# Side-chain substitutions in a minibinder against acyl carrier protein

The target was acyl carrier protein from Paraburkholderia.

Target sequence: MIETAVQKAIALQFGLGDASVNLDAPLSEYDADSLDLVELVMTIEDELDIEIPDDEFGDITLGTKLAGLTGRKLVEIATKFKG

Starting binder sequence: SNDEIKKEKFKEKLKKKLPKLNKEIIDRIKYYAGGNKYLLKRLDKLMDRVYEVQEESLKKIEGANHKEAKEIGIALMDELLSLAKKELRIVKAQ

Modelled complex:
């Protein structure tokens, strides 16, 4: 499941238990920086055996949107490329 | 003009963001590289490329209108994240 893969990725990245991962919580809640986002994407790609184009994230990291970025948004993006 | 004001605000935002991103890249790769001299040499080369593409993009922005500058800035961020991702895959595989 894509949702499960994203939850697992967030839990691994920030040292959380599975039960504590709320996909609707902003990643800023975990003090995520741009490299945390890159590593999350890498983990999701590996788990789902997909390739997410790097151009999905440039606007997010440049603006203030990273502060509001959620695991739910990552699920949406991964769904586009899971086929 | 309003367009030139918006472009200058965008340039200042970008110029603040780039040093923070550079530090994040250096710190994260150093964390995984530890004392491995080969990986640290790779980081030096990566940062040379990172600074080069930043300088090239900032140069292009000088000749651009606000819309073009924003597009160049977003493309720059895409490139920098792509460079970082490739290096992270190498460093973390060690």

All structures and binding outcomes described here were computed, not measured.

## Round 1: F10->I

In the binder's first helix, F10 rested against target L62. With F10->I, the design was a poorer predicted binder than the starting design. Isoleucine made no lasting target contact, and although binder L14 met L62 and binder K17 packed against target T61, binder L81 lost target F57. The shorter, branched side chain probably could not replace the ring's hydrophobic reach.

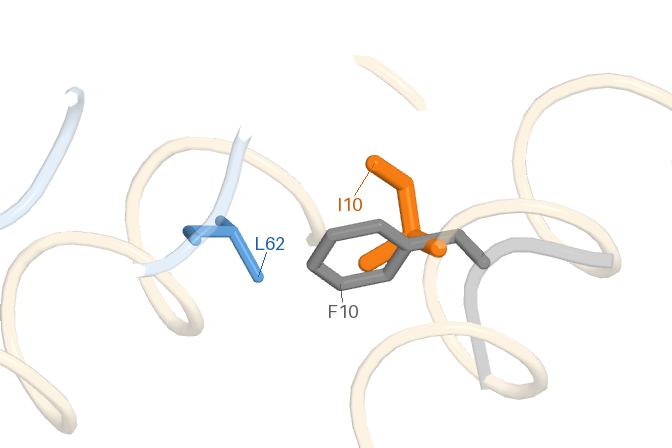
F10->I near target L62, with the old side chain gray, the new one orange and the target blue. These views use one predicted model apiece and draw its polar contacts as dashes; the text goes by what most predictions agree on, which may be fewer bonds.

## Round 2: R28->Q

Binder R28, also in the first helix, formed salt bridges with target D33, D36 and E39 and lay against L35 and E39. R28->Q gave a far poorer predicted binder, and the complex could not be modelled with confidence. Glutamine can donate hydrogen bonds, but this acidic cluster likely needed a positive charge.

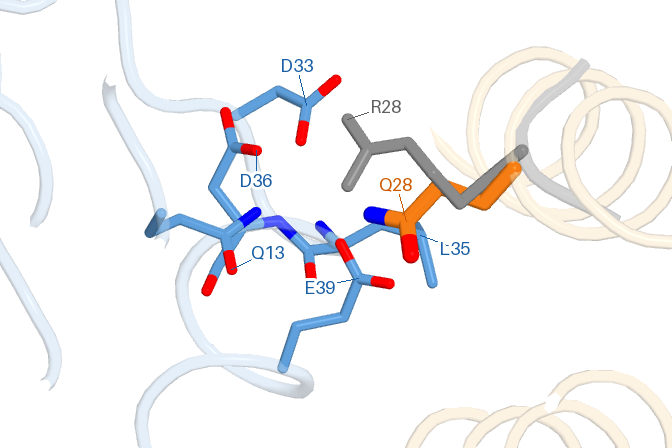
R28->Q overlaid on the earlier pose, with target D33, L35, D36 and E39.

## Round 3: D78->K

In the binder's third helix, D78 touched target D55 and hydrogen-bonded to the backbone of target G58. The D78->K variant was a far poorer predicted binder, with no reliable placement on the target. Although a positive charge might seem suited to the nearby aspartates, lysine may have been too long for a site so close to the target backbone.

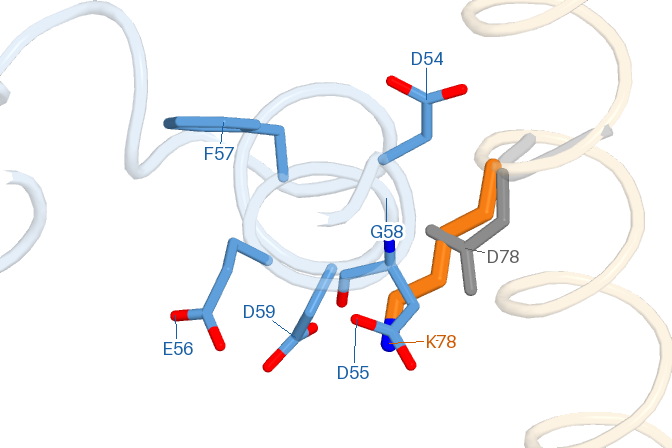
D78->K overlaid on the earlier pose, with target D54, D55, G58 and D59.

## Round 4: L81->G

Binder L81 nestled among target V38, F57 and T61 from the third helix. L81->G made the design a far poorer predicted binder, and its binding position became uncertain. Glycine presumably left this hydrophobic patch unfilled and may also have loosened the helix.

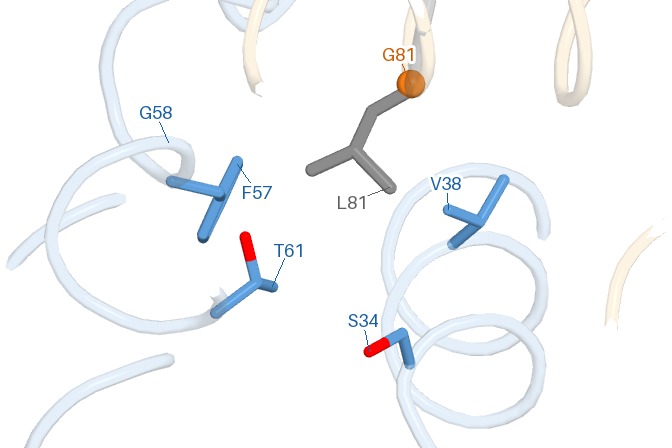
L81->G overlaid on the earlier pose, with target V38, F57 and T61.

## Round 5: Y32->F

Y32, in the binder's first helix, lay against target E39 and hydrogen-bonded to it. Y32->F yielded about as good a predicted binder as the running best and was not retained. The ring still covered E39, suggesting that the hydroxyl was dispensable. Elsewhere, binder K13 gained a hydrogen bond to the target L62 backbone, while binder M77 lost target T61.

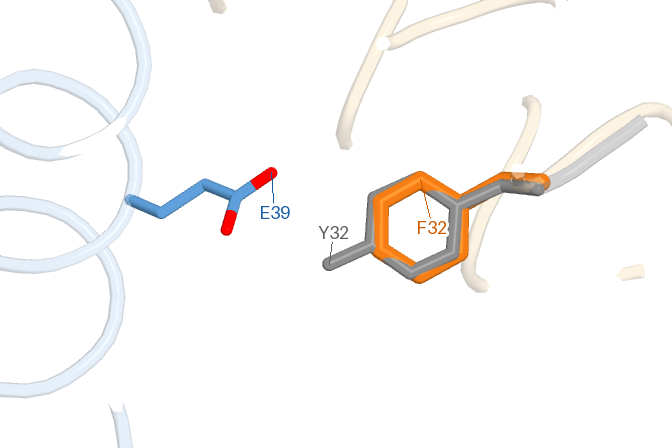
Y32->F beside target E39.

## Round 6: M77->S

From the third helix, binder M77 spread across target G58, T61 and L62. A poorer predicted binder resulted from M77->S. Serine reached only T61, binder D78 lost its hydrogen bond to G58, and binder S82 no longer packed against target D54. A small polar residue apparently could not cover this surface as the long, nonpolar methionine had.

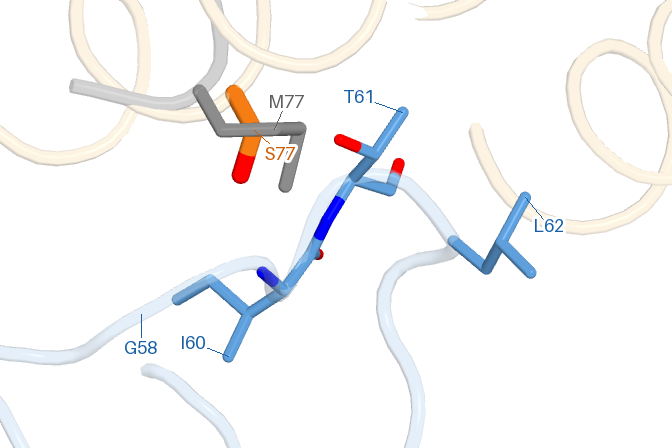
M77->S with target G58, T61 and L62.

## Round 7: K13->E

Binder K13, in the first helix, only grazed target loop residues L62 and G63. The charge reversal K13->E produced a better predicted binder, which became the running best. Glutamate had no persistent target contact, though binder I74 now reached L62. The contacts did not clearly explain the gain; one possibility is that glutamate stabilized its lysine-rich helix.

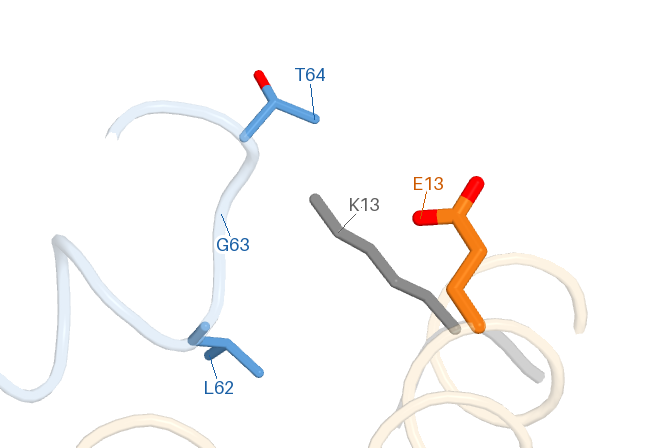
K13->E near target L62, G63 and T64.

## Round 8: K17->F

In the new running best, first-helix residue K17 packed against target L62 and hydrogen-bonded to its backbone. With K17->F, the design was neither a clearly better nor a clearly poorer predicted binder, so lysine stayed. The ring merely brushed target S34 and T61, and binder I74 lost L62. Lysine's contacts therefore seemed to contribute little.

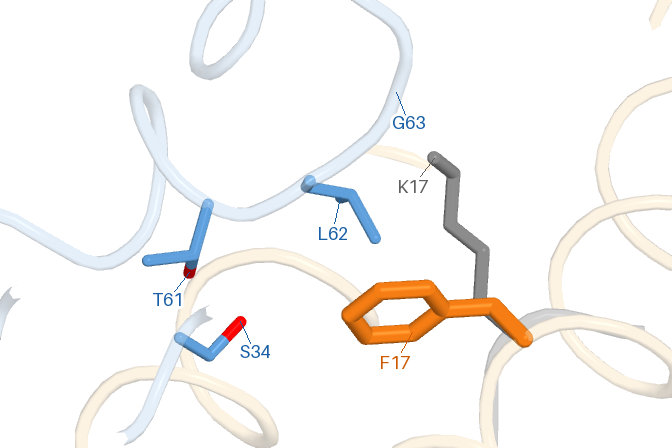
K17->F with target S34, T61, L62 and G63.

## Round 9: R28->K and R89->M

R28->K altered the binder arginine at target D33, D36 and E39. R89->M replaced a third-helix arginine that lay on target M42 and formed salt bridges with E45 and D46. Together they made a poorer predicted binder than the running best.

K28 kept its packing and its bridges to D36 and E39, but not to D33. M89 lost the bridges and scarcely reached M42. Reduced charge pairing was a plausible cause, but this round could not apportion it between the substitutions.

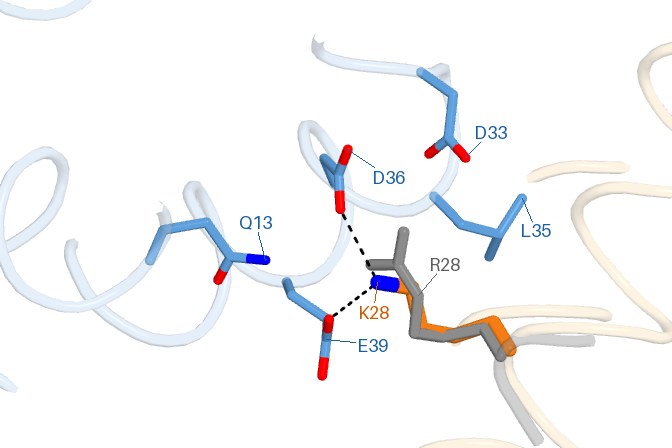
R28->K with target D33, L35, D36 and E39.

## Round 10: L88->V

L88, in the binder's third helix, leaned on target M42. Shortening it through L88->V left a poorer predicted binder. Valine still touched M42, but binder E24 lost target L35 and binder K92 lost its salt bridge to target E39. Valine's shorter reach and lower preference for helices may have disturbed the surrounding fit.

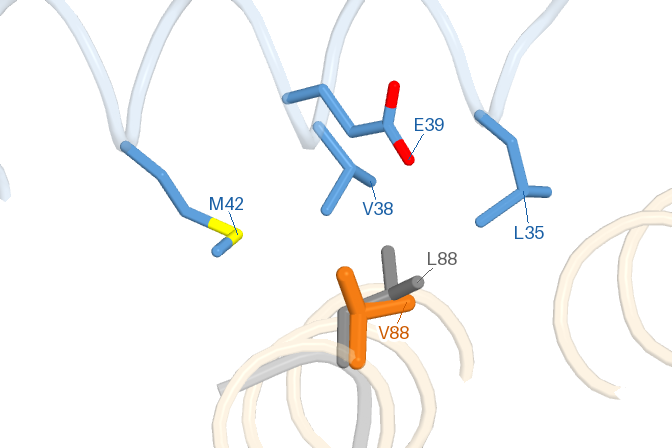
L88->V with target L35, V38, E39 and M42.

## Round 11: L14->M and R28->Q

L14->M changed a first-helix binder residue that lightly touched target L62, while R28->Q removed the charge paired with target D33, D36 and E39. The combination was a far poorer predicted binder and lacked a dependable modelled complex. R28->Q had done the same alone, so it probably accounted for the result, leaving the effect of M14 unknown.

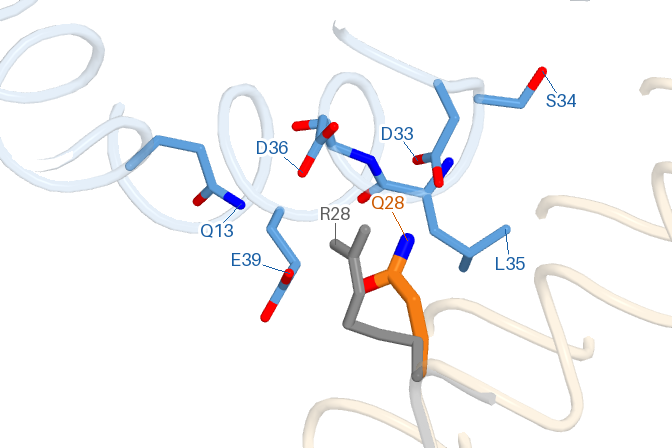
R28->Q overlaid on the earlier pose, with target D33, S34, L35, D36 and E39.

## Round 12: R28->S

R28->S placed a small polar residue where the binder's arginine had engaged target D33, L35, D36 and E39. This variant was a far poorer predicted binder than the running best. Serine touched L35 and hydrogen-bonded to E39, but the salt bridges vanished and binder L81 lost target F57. A neutral hydrogen bond appeared to be no substitute for the charge.

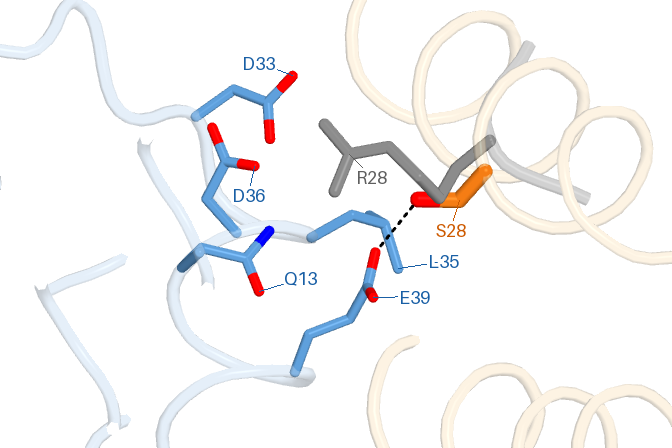
R28->S with target D33, L35, D36 and E39.

## Round 13: R28->A and G73->Y

R28->A trimmed away the binder side chain facing the target's acidic cluster. G73->Y added a ring in the binder's third helix, where glycine had just skimmed target L62. The result was a far poorer predicted binder whose position on the target was unreliable. Losing the charge at 28 was likely enough, given the earlier neutral replacements; the tyrosine's contribution could not be separated.

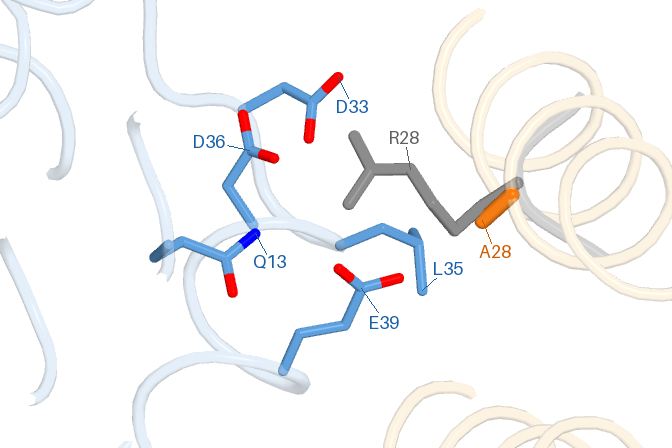
R28->A with target D33, L35, D36 and E39.

## Round 14: D78->A

D78->A removed the binder carboxylate from the position that touched target D55 and hydrogen-bonded to the G58 backbone. The design emerged as a better predicted binder and became the running best, now carrying E13 and A78.

Alanine still touched D55, although the G58 hydrogen bond disappeared, as did that between binder K17 and target L62. This small, helix-favoring residue probably relieved repulsion from the target's aspartates without the crowding suspected for lysine.

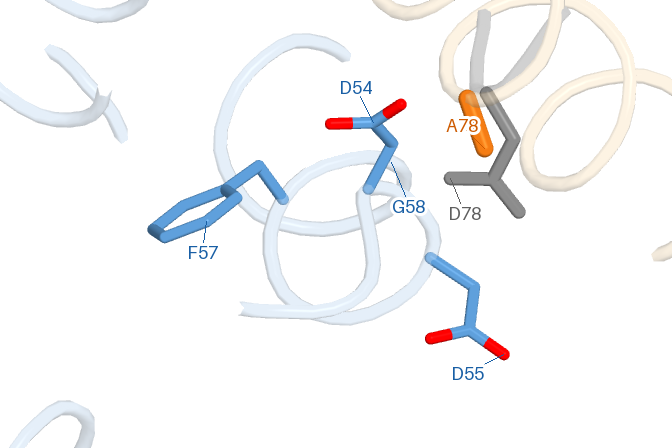
D78->A with target D54, D55, F57 and G58.

## Round 15: H66->A

H66 lay in the binder's third helix without any sustained target contact. H66->A was an essentially equivalent predicted binder and was not carried forward. Alanine also stayed clear of the target, consistent with a position outside the interface.

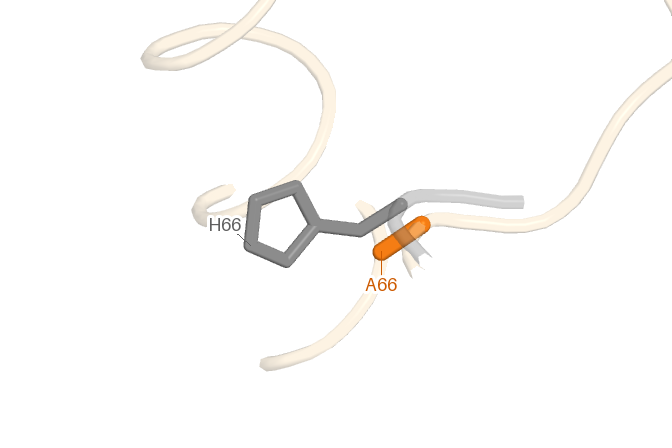
H66->A, with no target residue close enough to be drawn.

## Round 16: R28->K

R28->K was now made alone, at the binder position bridging target D33, D36 and E39. As a predicted binder, the variant roughly matched the running best, which kept its arginine. Lysine retained the packing on target L35 and E39 and the bridges to D36 and E39.

Positive charge thus seemed more important than the D33 contact. This also pointed to R89->M as the likelier liability in round 9, although the background had since gained A78.

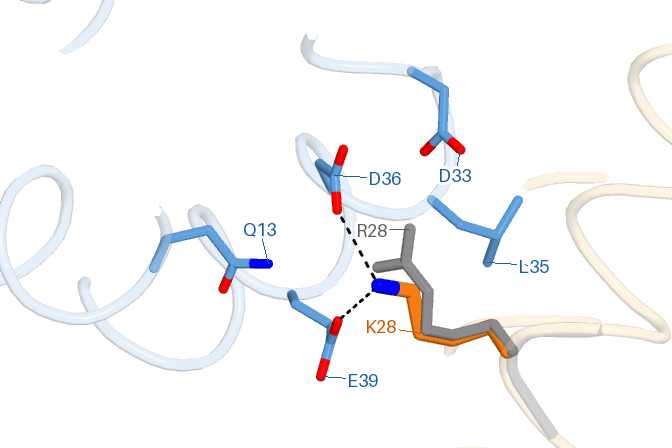
R28->K beside target D33, L35, D36 and E39.

## Round 17: K17->S and P19->A

In the binder's first helix, K17->S shortened a residue resting on target L62, and P19->A replaced one with no regular target contact. The pair gave a better predicted binder, and both entered the running best.

S17 hydrogen-bonded to the backbone of target G63, while A19 remained off the interface. Binder E13 now met G63 and binder L88 reached target L35, though binder R28 stopped packing against E39. Serine may have fitted the loop more closely, or removing proline may have eased the helix; neither was tested alone.

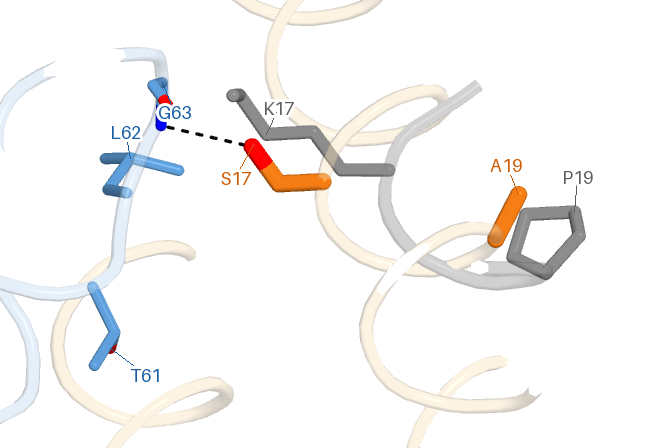
K17->S and P19->A with target T61, L62 and G63.

## Round 18: M77->A

Binder M77 still covered target G58, T61 and L62. After M77->A, the design was a poorer predicted binder, so methionine remained. Alanine touched G58 and L62 but not T61, and binder E13 lost target G63. Since serine had also fallen short, side-chain size probably mattered here, beyond polarity alone.

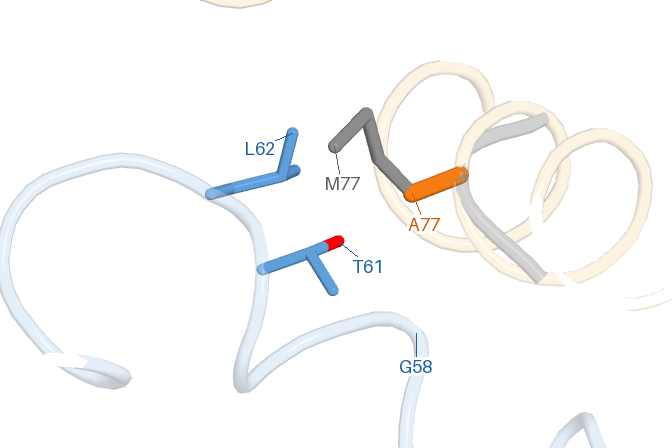
M77->A with target G58, T61 and L62.

## The final design and what the predictions favor

The best design overall combined K13->E, D78->A, K17->S and P19->A. It was a far better predicted binder than the starting design, with a confidently modelled interface.

Final binder sequence: SNDEIKKEKFKEELKKSLAKLNKEIIDRIKYYAGGNKYLLKRLDKLMDRVYEVQEESLKKIEGANHKEAKEIGIALMAELLSLAKKELRIVKAQ

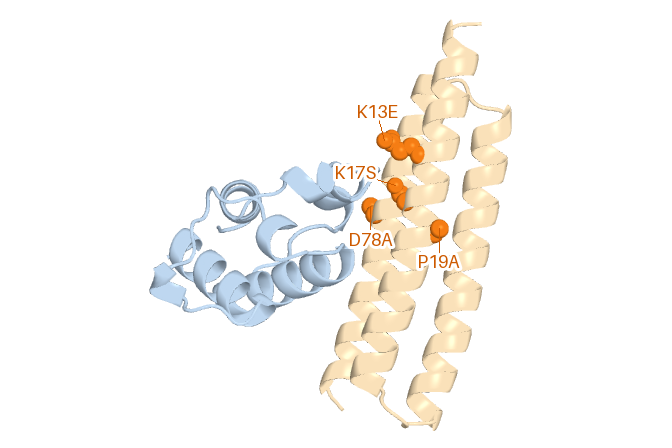
The final complex, with the target pale blue, the binder pale orange and side chains that differ from the start as orange spheres.

The predictions favored a positive charge at binder position 28, either arginine or lysine, facing the target's acidic cluster around D36 and E39. Binder K85, R89 and K92 extended this charge pairing to target E45, D54, D46 and E39, although none was tested alone.

They also favored substantial nonpolar side chains on the binder: F10 on target L62, M77 across G58, T61 and L62, L81 among V38, F57 and T61, and L88 against L35, V38 and M42. Beside target D55, alanine suited binder position 78 best of the residues tried. Near the target's L62 and G63 loop, binder E13 was preferred, as was S17 when accompanied by A19.

The changes to avoid, on these predictions, were neutralizing binder position 28, shrinking the hydrophobic contacts and placing lysine at 78. Even against this acidic target, positive charge was favored only where it appeared to have both a partner and room to fit.